Engineer: The target is a phage baseplate plug family protein from Telmatospirillum sp. J64-1, possibly just one domain of it: MSFYDIPLSGLPESFTIRLGGQDYRLTLRWCDAPEGGWLLDLAEAEGATLAAGLPLLPGVDLLAGHAHLGVGGKLWCHSPGGLPPGPGDLGTSAQLIFETDDEEDMP

The starting binder is a nanobody: QVQLVESGGGLVQAGGSLRLSCAASGSLSDVILMGWYRQAPGKQRELVAAINGDGYTYYADSVKGRFTISRDNAKNTVYLQMNSLKPGDTAVYYCNLEEREYFGRSPYWGQGTQVTVSS

Predicted starting complex, target first:
């Protein structure tokens, strides 16, 4: 298995990325509420929503409970102190990381 | 390779305005972020304003309400409108662009444009 940093602007954004051999659209948005924070939406590259409102919580696979989608890996948030990332943390002190199910480079 | 060309700097009196432009040329694919940093003599380079591919913006506290960043996607050009300029805004302003790679990013920097605000 391999771990890859997902390049983020640190601002709300939507972009296409290949995860586990398939293209998806990731959307990062900030929920400005007392218990809010960064949320992730996952969609097909062509726009069909697959999962929405996934909180960026450190230490858990963000795709847990969504194995039926067959994304081909796990999605992690790494953040200082194990705390959910604040509005300025994403892409700087905090990271979104994809762990592949695929074997590493083959001989 | 991406090349960044800044323009619009110069000398202006306090309270005045300037508009910086940064044109990106070359092969561009997926832009993560474009923005402006500044560096005054003896200080570290600091982020002033940035805009991502979806049009969301960031401003340093010292420039909020006075500076406005905008982008012309058709021209791959970013602008910084600087109003109510203060002597403390005096610095070399650098354009920065980060391009999204398949699990990475490639940074590009302009050569800088001098902004001098006289009192």
């Amino acid at each position: 298995m391999s771990f890859y940093d997902i390049p983020l602007s640190g601002l709300p954004e939507s972009f296409t990325i290949r995860l586990g051999g398939q293209d998806y659209r990731l959307t990062l948005r900030w929920c400005d509420a007392p218990e809010g924070g960064w949320l992730l939406d996952l969609a097909e590259a062509e726009g069909a929503t697959l999962a929405a409102g996934l909180p960026l919580l450190p230490g858990v696979d963000l795709l847990a409970g969504h194995a039926h989608l067959g994304v081909g890996g796990k999605l992690w948030c790494h953040s200082p102190g194990g705390l959910p990332p604040g509005p300025g943390d994403l892409g700087t002190s905090a990271q979104l990381i994809f762990e592949t199910d695929d074997e590493e480079d083959m001989p | 390779q991406v090349q960044l060309v800044e323009s619009g700097g110069g000398l202006v009196q306090a309270g005045g305005s300037l508009r910086l432009s940064c044109a990106a040329s070359g092969s561009l694919s997926d832009v993560i972020l474009m923005g402006w940093y500044r560096q005054a003599p003896g200080k570290q380079r600091e982020l002033v304003a940035a805009i991502n591919g979806d049009g969301y913006t960031y401003y340093a506290d010292s420039v909020k309400g006075r500076f406005t960043i905008s982008r012309d996607n058709a021209k791959n050009t970013v602008y910084l409108q600087m109003n109510s300029l203060k002597p403390g805004d005096t610095a070399v302003y650098y354009c920065n662009l980060e391009e999204r790679e398949y699990f990475g990013r490639s940074p590009y920097w302009g050569q800088g444009t001098q902004v001098t605000v006289s009192s």

Where do they meet?

Analyst: Along strands and loops near the target's N-terminus. Numbering each chain sequentially, the binder's CDR1 touches target S9, CDR2 covers S9 and L11 through S14, and CDR3 reaches residues from Y4 to L19. Every structure and effect on binding here is a model's prediction, untested by any assay.

Engineer: Take R100→I/Y102→W. Binder R100 forms a salt bridge with target E13, hydrogen-bonds to the P7 backbone and lies against P7 and F15, while binder Y102 rests on target R18. What happens to affinity?

Analyst: Predicted affinity falls sharply, and no reliable pose emerges. Isoleucine cannot supply arginine's charge or hydrogen bond, a plausible cause, though the tryptophan may contribute.

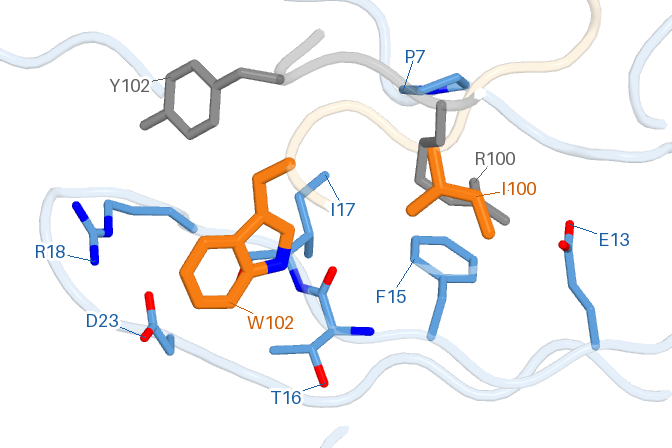
R100→I/Y102→W near target P7, E13, F15 and R18, with old side chains gray, new ones orange and target residues blue. The close-ups each come from a single predicted structure, whose polar contacts are dashed; the text goes by what most predictions agree on, which may be fewer bonds.

Engineer: Does the binder attach better after N52→G/T57→I? Its N52 hydrogen-bonds to target S9 and the P12 backbone and touches L11, which T57 only grazes.

Analyst: No, it is predicted to attach far less well, with no dependable pose. Losing the asparagine's hydrogen bonds seems likelier to matter than changing a marginal contact.

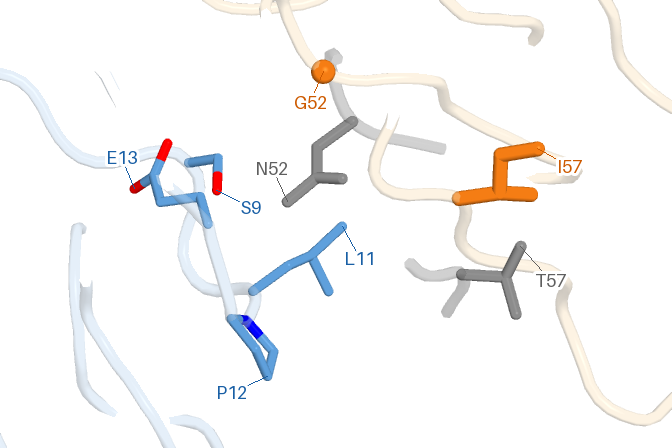
N52→G/T57→I beside target S9, L11 and P12.

Engineer: Binder Y56 lies on target L11 and P12, and F103 sits among target Y4, I6, I17 and L19. Would Y56→L/F103→L bind less well than the start?

Analyst: Yes, far less well in the prediction, which cannot place the binder confidently. Leucine stays hydrophobic but lacks a broad, flat face, which either position might need.

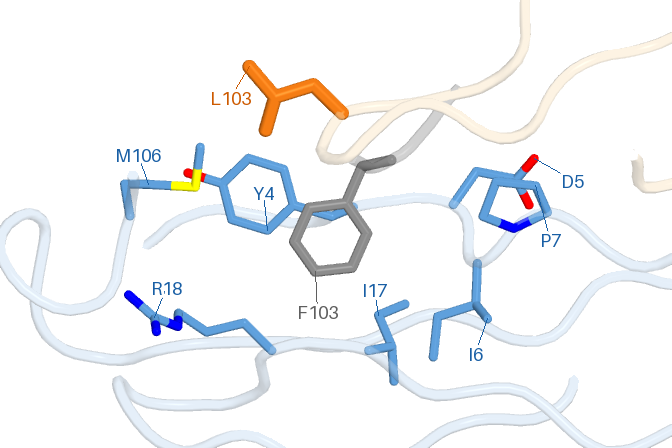
F103→L among target Y4, I6 and I17.

Engineer: Tell me what Y102→F/F103→Y does to affinity. The old rings touch target R18 and the hydrophobic patch around I6, respectively.

Analyst: It raises predicted affinity, making this the best design so far. F102 still rests on target R18. Y103 keeps Y4, I6 and I17, trades L19 for P107, and hydrogen-bonds to the R18 backbone. That bond may explain the gain, although the two substitutions are not separated.

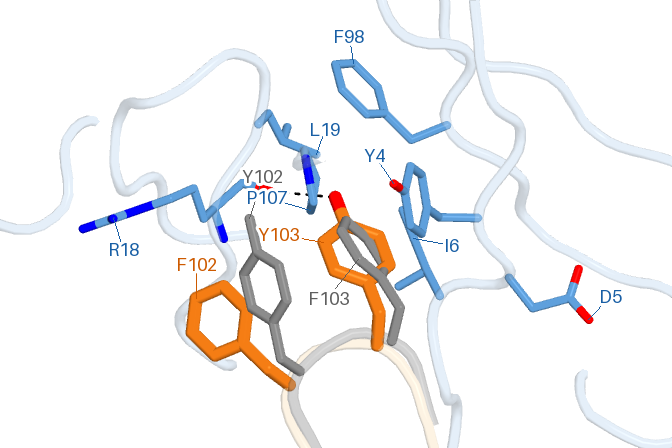
Y102→F/F103→Y with target Y4, I6, R18 and P107.

Engineer: Building on that, does D54→E make it attach better? Binder D54 touches target E13 and hydrogen-bonds to the S14 backbone.

Analyst: No, it is expected to attach less well. E54 still touches E13 but loses the hydrogen bond. The charge is the same, so the extra methylene probably carries the carboxylate out of position.

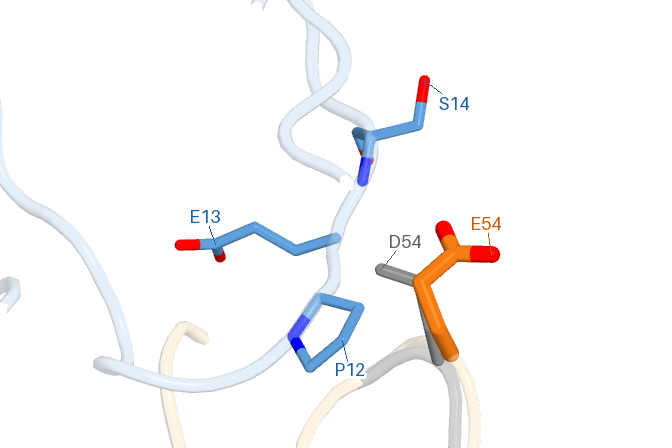
D54→E beside target E13 and S14.

Engineer: Would R100→V/Y103→W bind less well than the best design so far? Binder R100 holds target P7, E13 and F15, and Y103 spans the patch to the R18 backbone.

Analyst: Yes, computed binding is much weaker, with no trustworthy pose. The arginine's salt bridge and the tyrosine's hydroxyl go together, and either could matter.

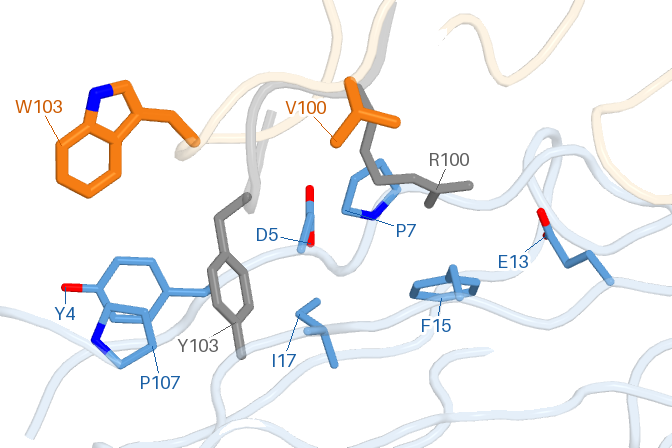
R100→V/Y103→W laid onto the earlier design's pose, near target Y4, P7, E13 and I17.

Engineer: What does Y56→F/G104→L do to affinity? Binder Y56 covers target L11 and P12, and G104 just brushes P7.

Analyst: Predicted affinity rises, and both substitutions carry forward. F56 and L104 touch what their predecessors did, so their contacts don't explain it. Phenylalanine may suit that nonpolar surface, or leucine may stiffen CDR3. In this design, binder Y103 also reaches target D5 and F98.

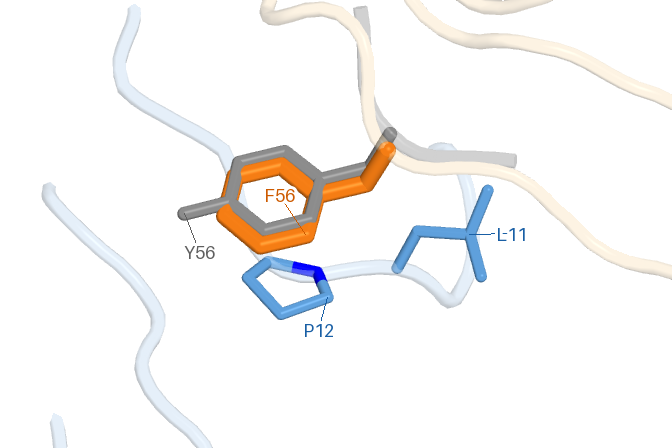
Y56→F against target L11 and P12.

Engineer: Is attachment better after M34→R/D54→H? Binder M34 has no consistent target contact, and D54 has its bond to the target's S14 backbone.

Analyst: No, it is predicted to be far weaker, and the pose is uncertain. Histidine may not reproduce that bond. Position 34 also usually points into a nanobody's core, where arginine could disturb the fold.

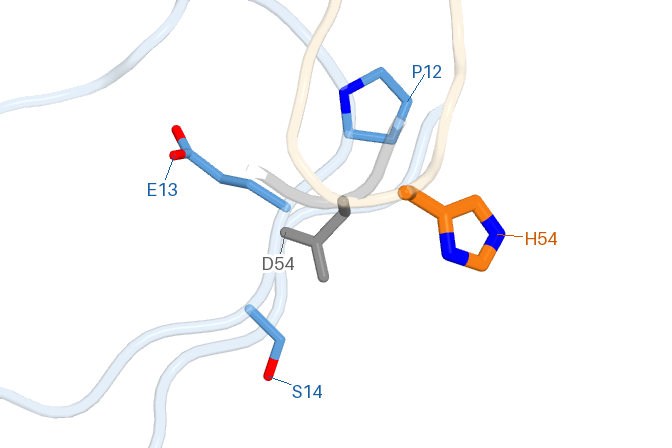
D54→H laid onto the earlier design's pose, beside target P12, E13 and S14.

Engineer: Would Y103→L alone bind less well? The tyrosine now contacts target Y4, D5, I6, I17, F98 and P107, plus the R18 backbone.

Analyst: Yes, far less well by prediction. Leucine keeps Y4, I6 and I17 but loses the rest, including the hydrogen bond. Hydrophobicity alone seems insufficient here.

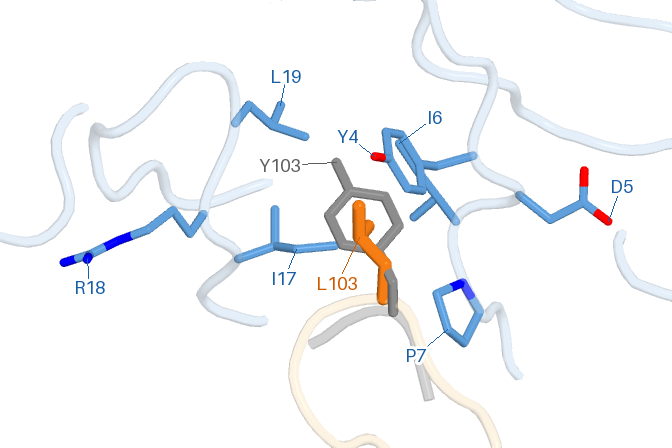
Y103→L among target Y4, I6, I17 and R18.

Engineer: Tell me how F56→Y/Y103→G affects affinity. Binder F56 sits on target L11 and P12, and Y103 fills the patch.

Analyst: It lowers predicted affinity greatly. Y56 keeps the same partners, while G103 only skims target D5, P7 and P107. Earlier designs accommodate Y56, so the emptied patch is the likelier cause.

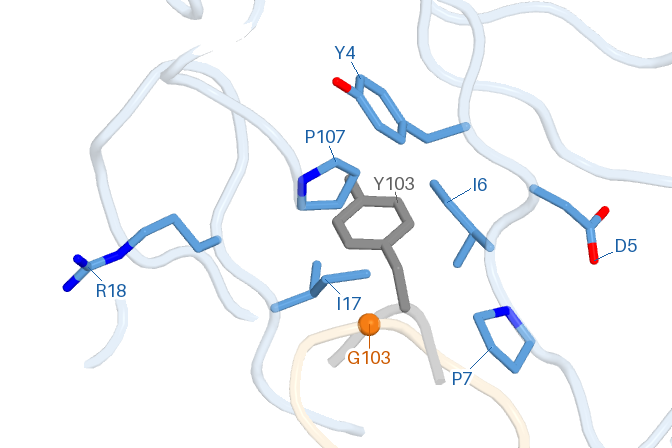
Y103→G near target D5, P7 and P107.

Engineer: Does D54→R/Y103→I attach better? The old residues hydrogen-bond to the target backbone at S14 and R18, respectively.

Analyst: No, much less well in the model. R54 touches target E13 and S14 without a salt bridge or hydrogen bond, and I103 retains only Y4 and P107. A nearby opposite charge apparently cannot make up for the lost backbone bonds and packing.

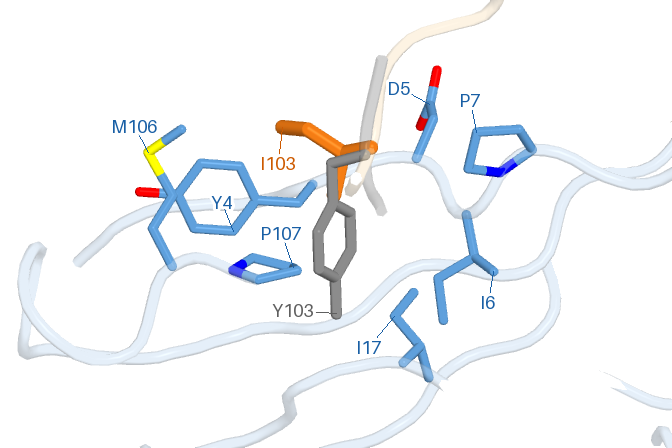
Y103→I with target Y4, I6, I17 and P107.

Engineer: Binder Y58 hardly touches target L11. Would Y58→N bind less well?

Analyst: No, it is expected to bind about as well, and the best design so far keeps Y58. N58 settles against L11 with no evident benefit, suggesting a tolerant position at the edge of the interface.

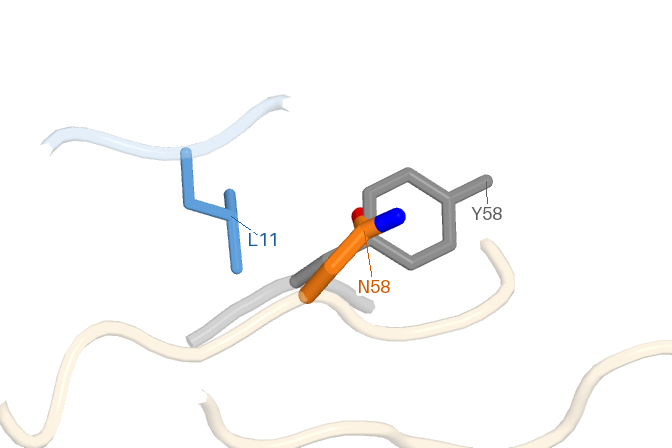
Y58→N beside target L11.

Engineer: What does Y103→W/L104→A do to affinity? Binder Y103 has its patch and backbone bond, and L104 grazes target P7.

Analyst: Predicted affinity drops steeply. W103 keeps the tyrosine's packing partners and adds target L19 and M106, but loses the bond to R18, while A104 still grazes P7. Wider contact may not compensate for that bond, though removing the leucine could also cost something.

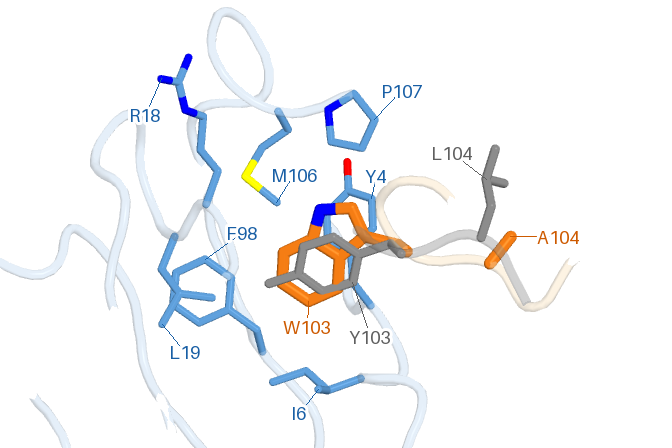
Y103→W/L104→A near target Y4, R18, L19 and M106.

Engineer: Does the binder attach better with just N52→A? The asparagine bonds to target S9 and the P12 backbone, and touches L11.

Analyst: No, it is predicted to attach far less well, and no convincing pose remains. This isolates position 52, whose amide probably anchors CDR2 to the target loop in a way a methyl group cannot.

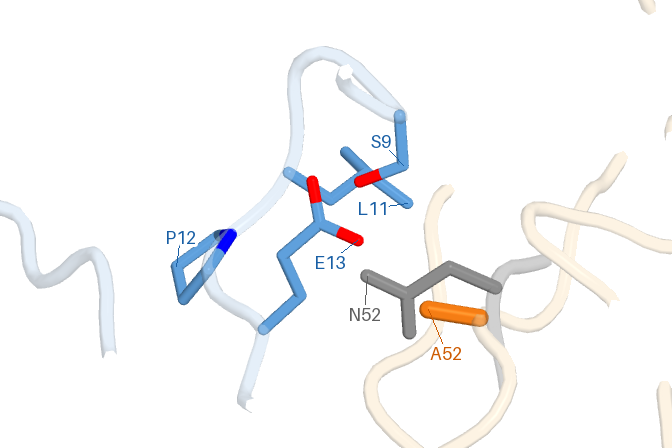
N52→A beside target S9, L11 and P12.

Engineer: Binder F102 now rests against target I17. Would F102→E bind less well than the best design so far?

Analyst: No, it is predicted to bind better, and it carries forward. E102 forms a salt bridge with target R18. Elsewhere, binder N52 gains packing against target S9, and Y58 against L11. Pairing with the arginine's charge seems worth more than the ring's contact.

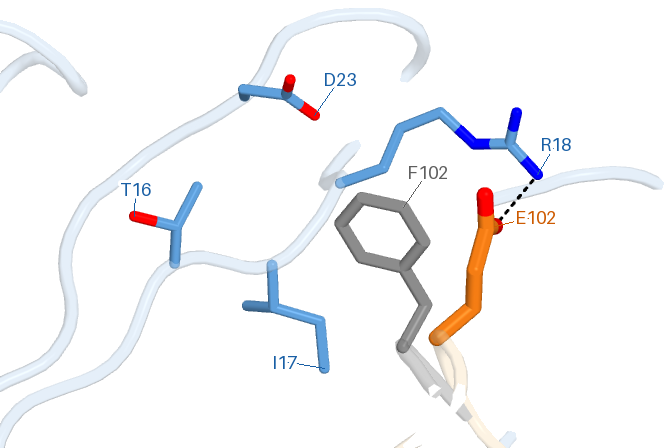
F102→E near target I17 and R18.

Engineer: Tell me the effect of F56→A/Y103→I on affinity. Those binder rings cover target L11 and P12 and the patch around I6.

Analyst: It lowers computed affinity heavily, leaving no credible pose. Two broad packing surfaces shrink at once, and the bond to the target's R18 backbone becomes impossible, so the loss cannot be assigned to one position.

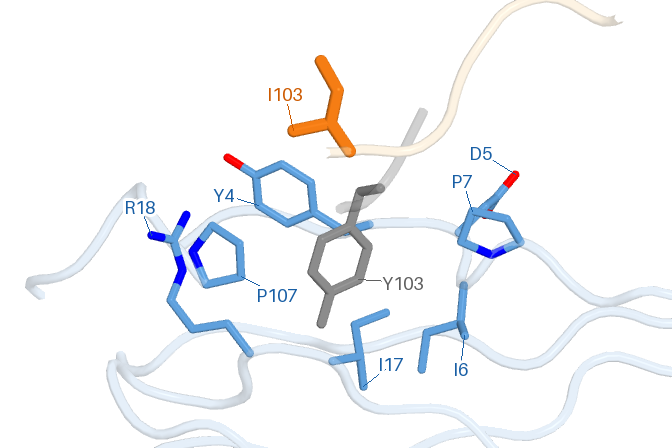
Y103→I laid onto the earlier design's pose, among target Y4, I6, I17 and R18.

Engineer: Is attachment better after N52→V/Y103→W? Binder N52 bonds to target S9 and P12, and Y103 to the R18 backbone.

Analyst: No, the prediction is far weaker, without a reliable pose. Valine approaches asparagine's size but its side chain cannot hydrogen-bond, which fits the glycine and alanine results. The tryptophan may add to the loss.

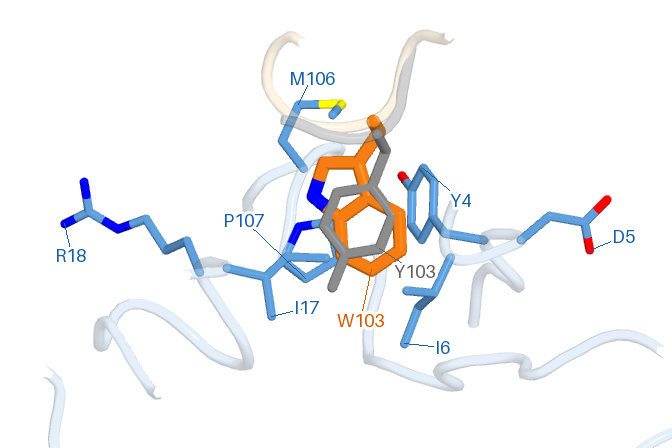
Y103→W near target Y4, I6, I17 and R18.

Engineer: Would Y103→R bind less well? The tyrosine both packs into the target's patch and bonds to its R18 backbone.

Analyst: Yes, much less well in the model. R103 keeps that bond but packs only against target Y4 and M106. Binder E102 also loses its salt bridge, and Y58 its packing with target L11. So the hydrogen bond seems insufficient without a ring filling the patch.

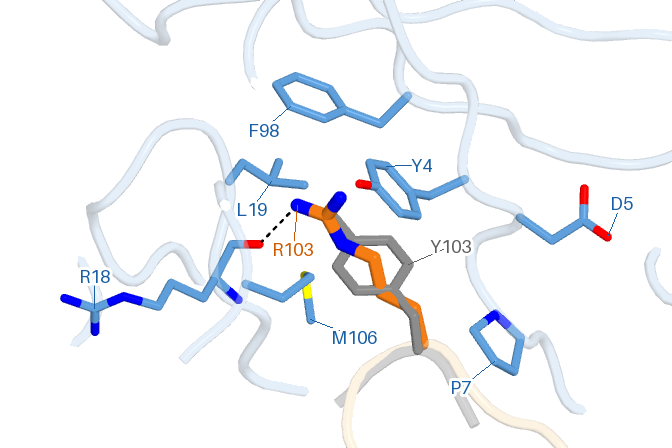
Y103→R with target Y4, R18 and M106.

Engineer: With E102 present, what does Y103→L do to affinity? The tyrosine has the same contacts, from target Y4 through P107.

Analyst: It lowers predicted affinity, though less drastically than before. Leucine touches target Y4, I6, I17 and P107 but misses D5, F98 and the backbone bond. The E102 salt bridge and Y58 packing disappear too, suggesting that the tyrosine helps seat the wider interface.

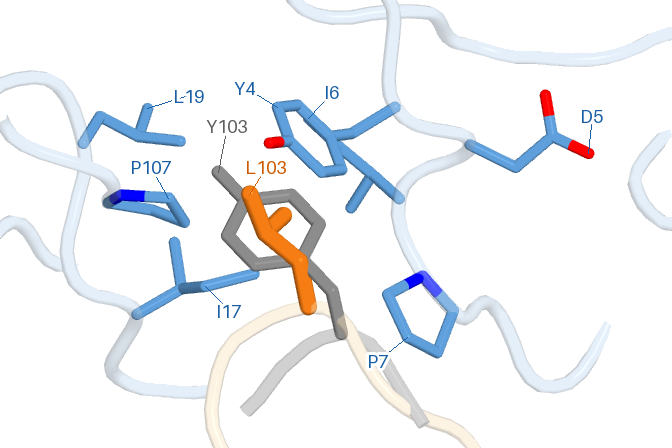
Y103→L among target Y4, I6, I17 and P107.

Engineer: Which design is best overall?

Analyst: The one carrying Y56→F/Y102→E/F103→Y/G104→L relative to the start. It is predicted to bind far better, with a confidently modelled interface: QVQLVESGGGLVQAGGSLRLSCAASGSLSDVILMGWYRQAPGKQRELVAAINGDGFTYYADSVKGRFTISRDNAKNTVYLQMNSLKPGDTAVYYCNLEEREEYLRSPYWGQGTQVTVSS

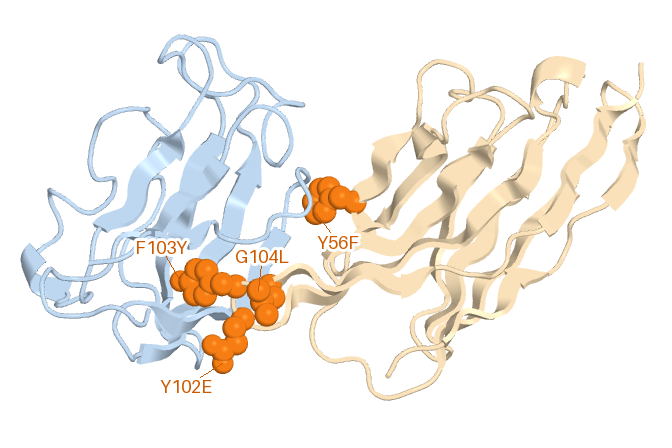
The whole final complex, with the target pale blue, the binder pale orange and side chains that differ from the start as orange spheres.

Engineer: So what does this target want from a binder?

Analyst: The predictions favor tyrosine at binder position 103, combining a ring against target Y4, I6, I17, F98 and P107 with a hydrogen bond to the R18 backbone. Beside it, they favor glutamate at 102 to pair with target R18. In CDR2 they favor short polar side chains, N52 for target S9 and the P12 backbone and D54 for the S14 backbone, plus an aromatic ring at 56 over target L11 and P12.

Binder R100, paired with target E13, looks worth keeping, although it never changes alone. F56 and L104 help as a pair, with their shares unknown, and position 58 tolerates asparagine.

The predictions argue against removing the amide at 52, lengthening the side chain at 54, or replacing Y103 with a residue that offers only packing or mainly a hydrogen bond.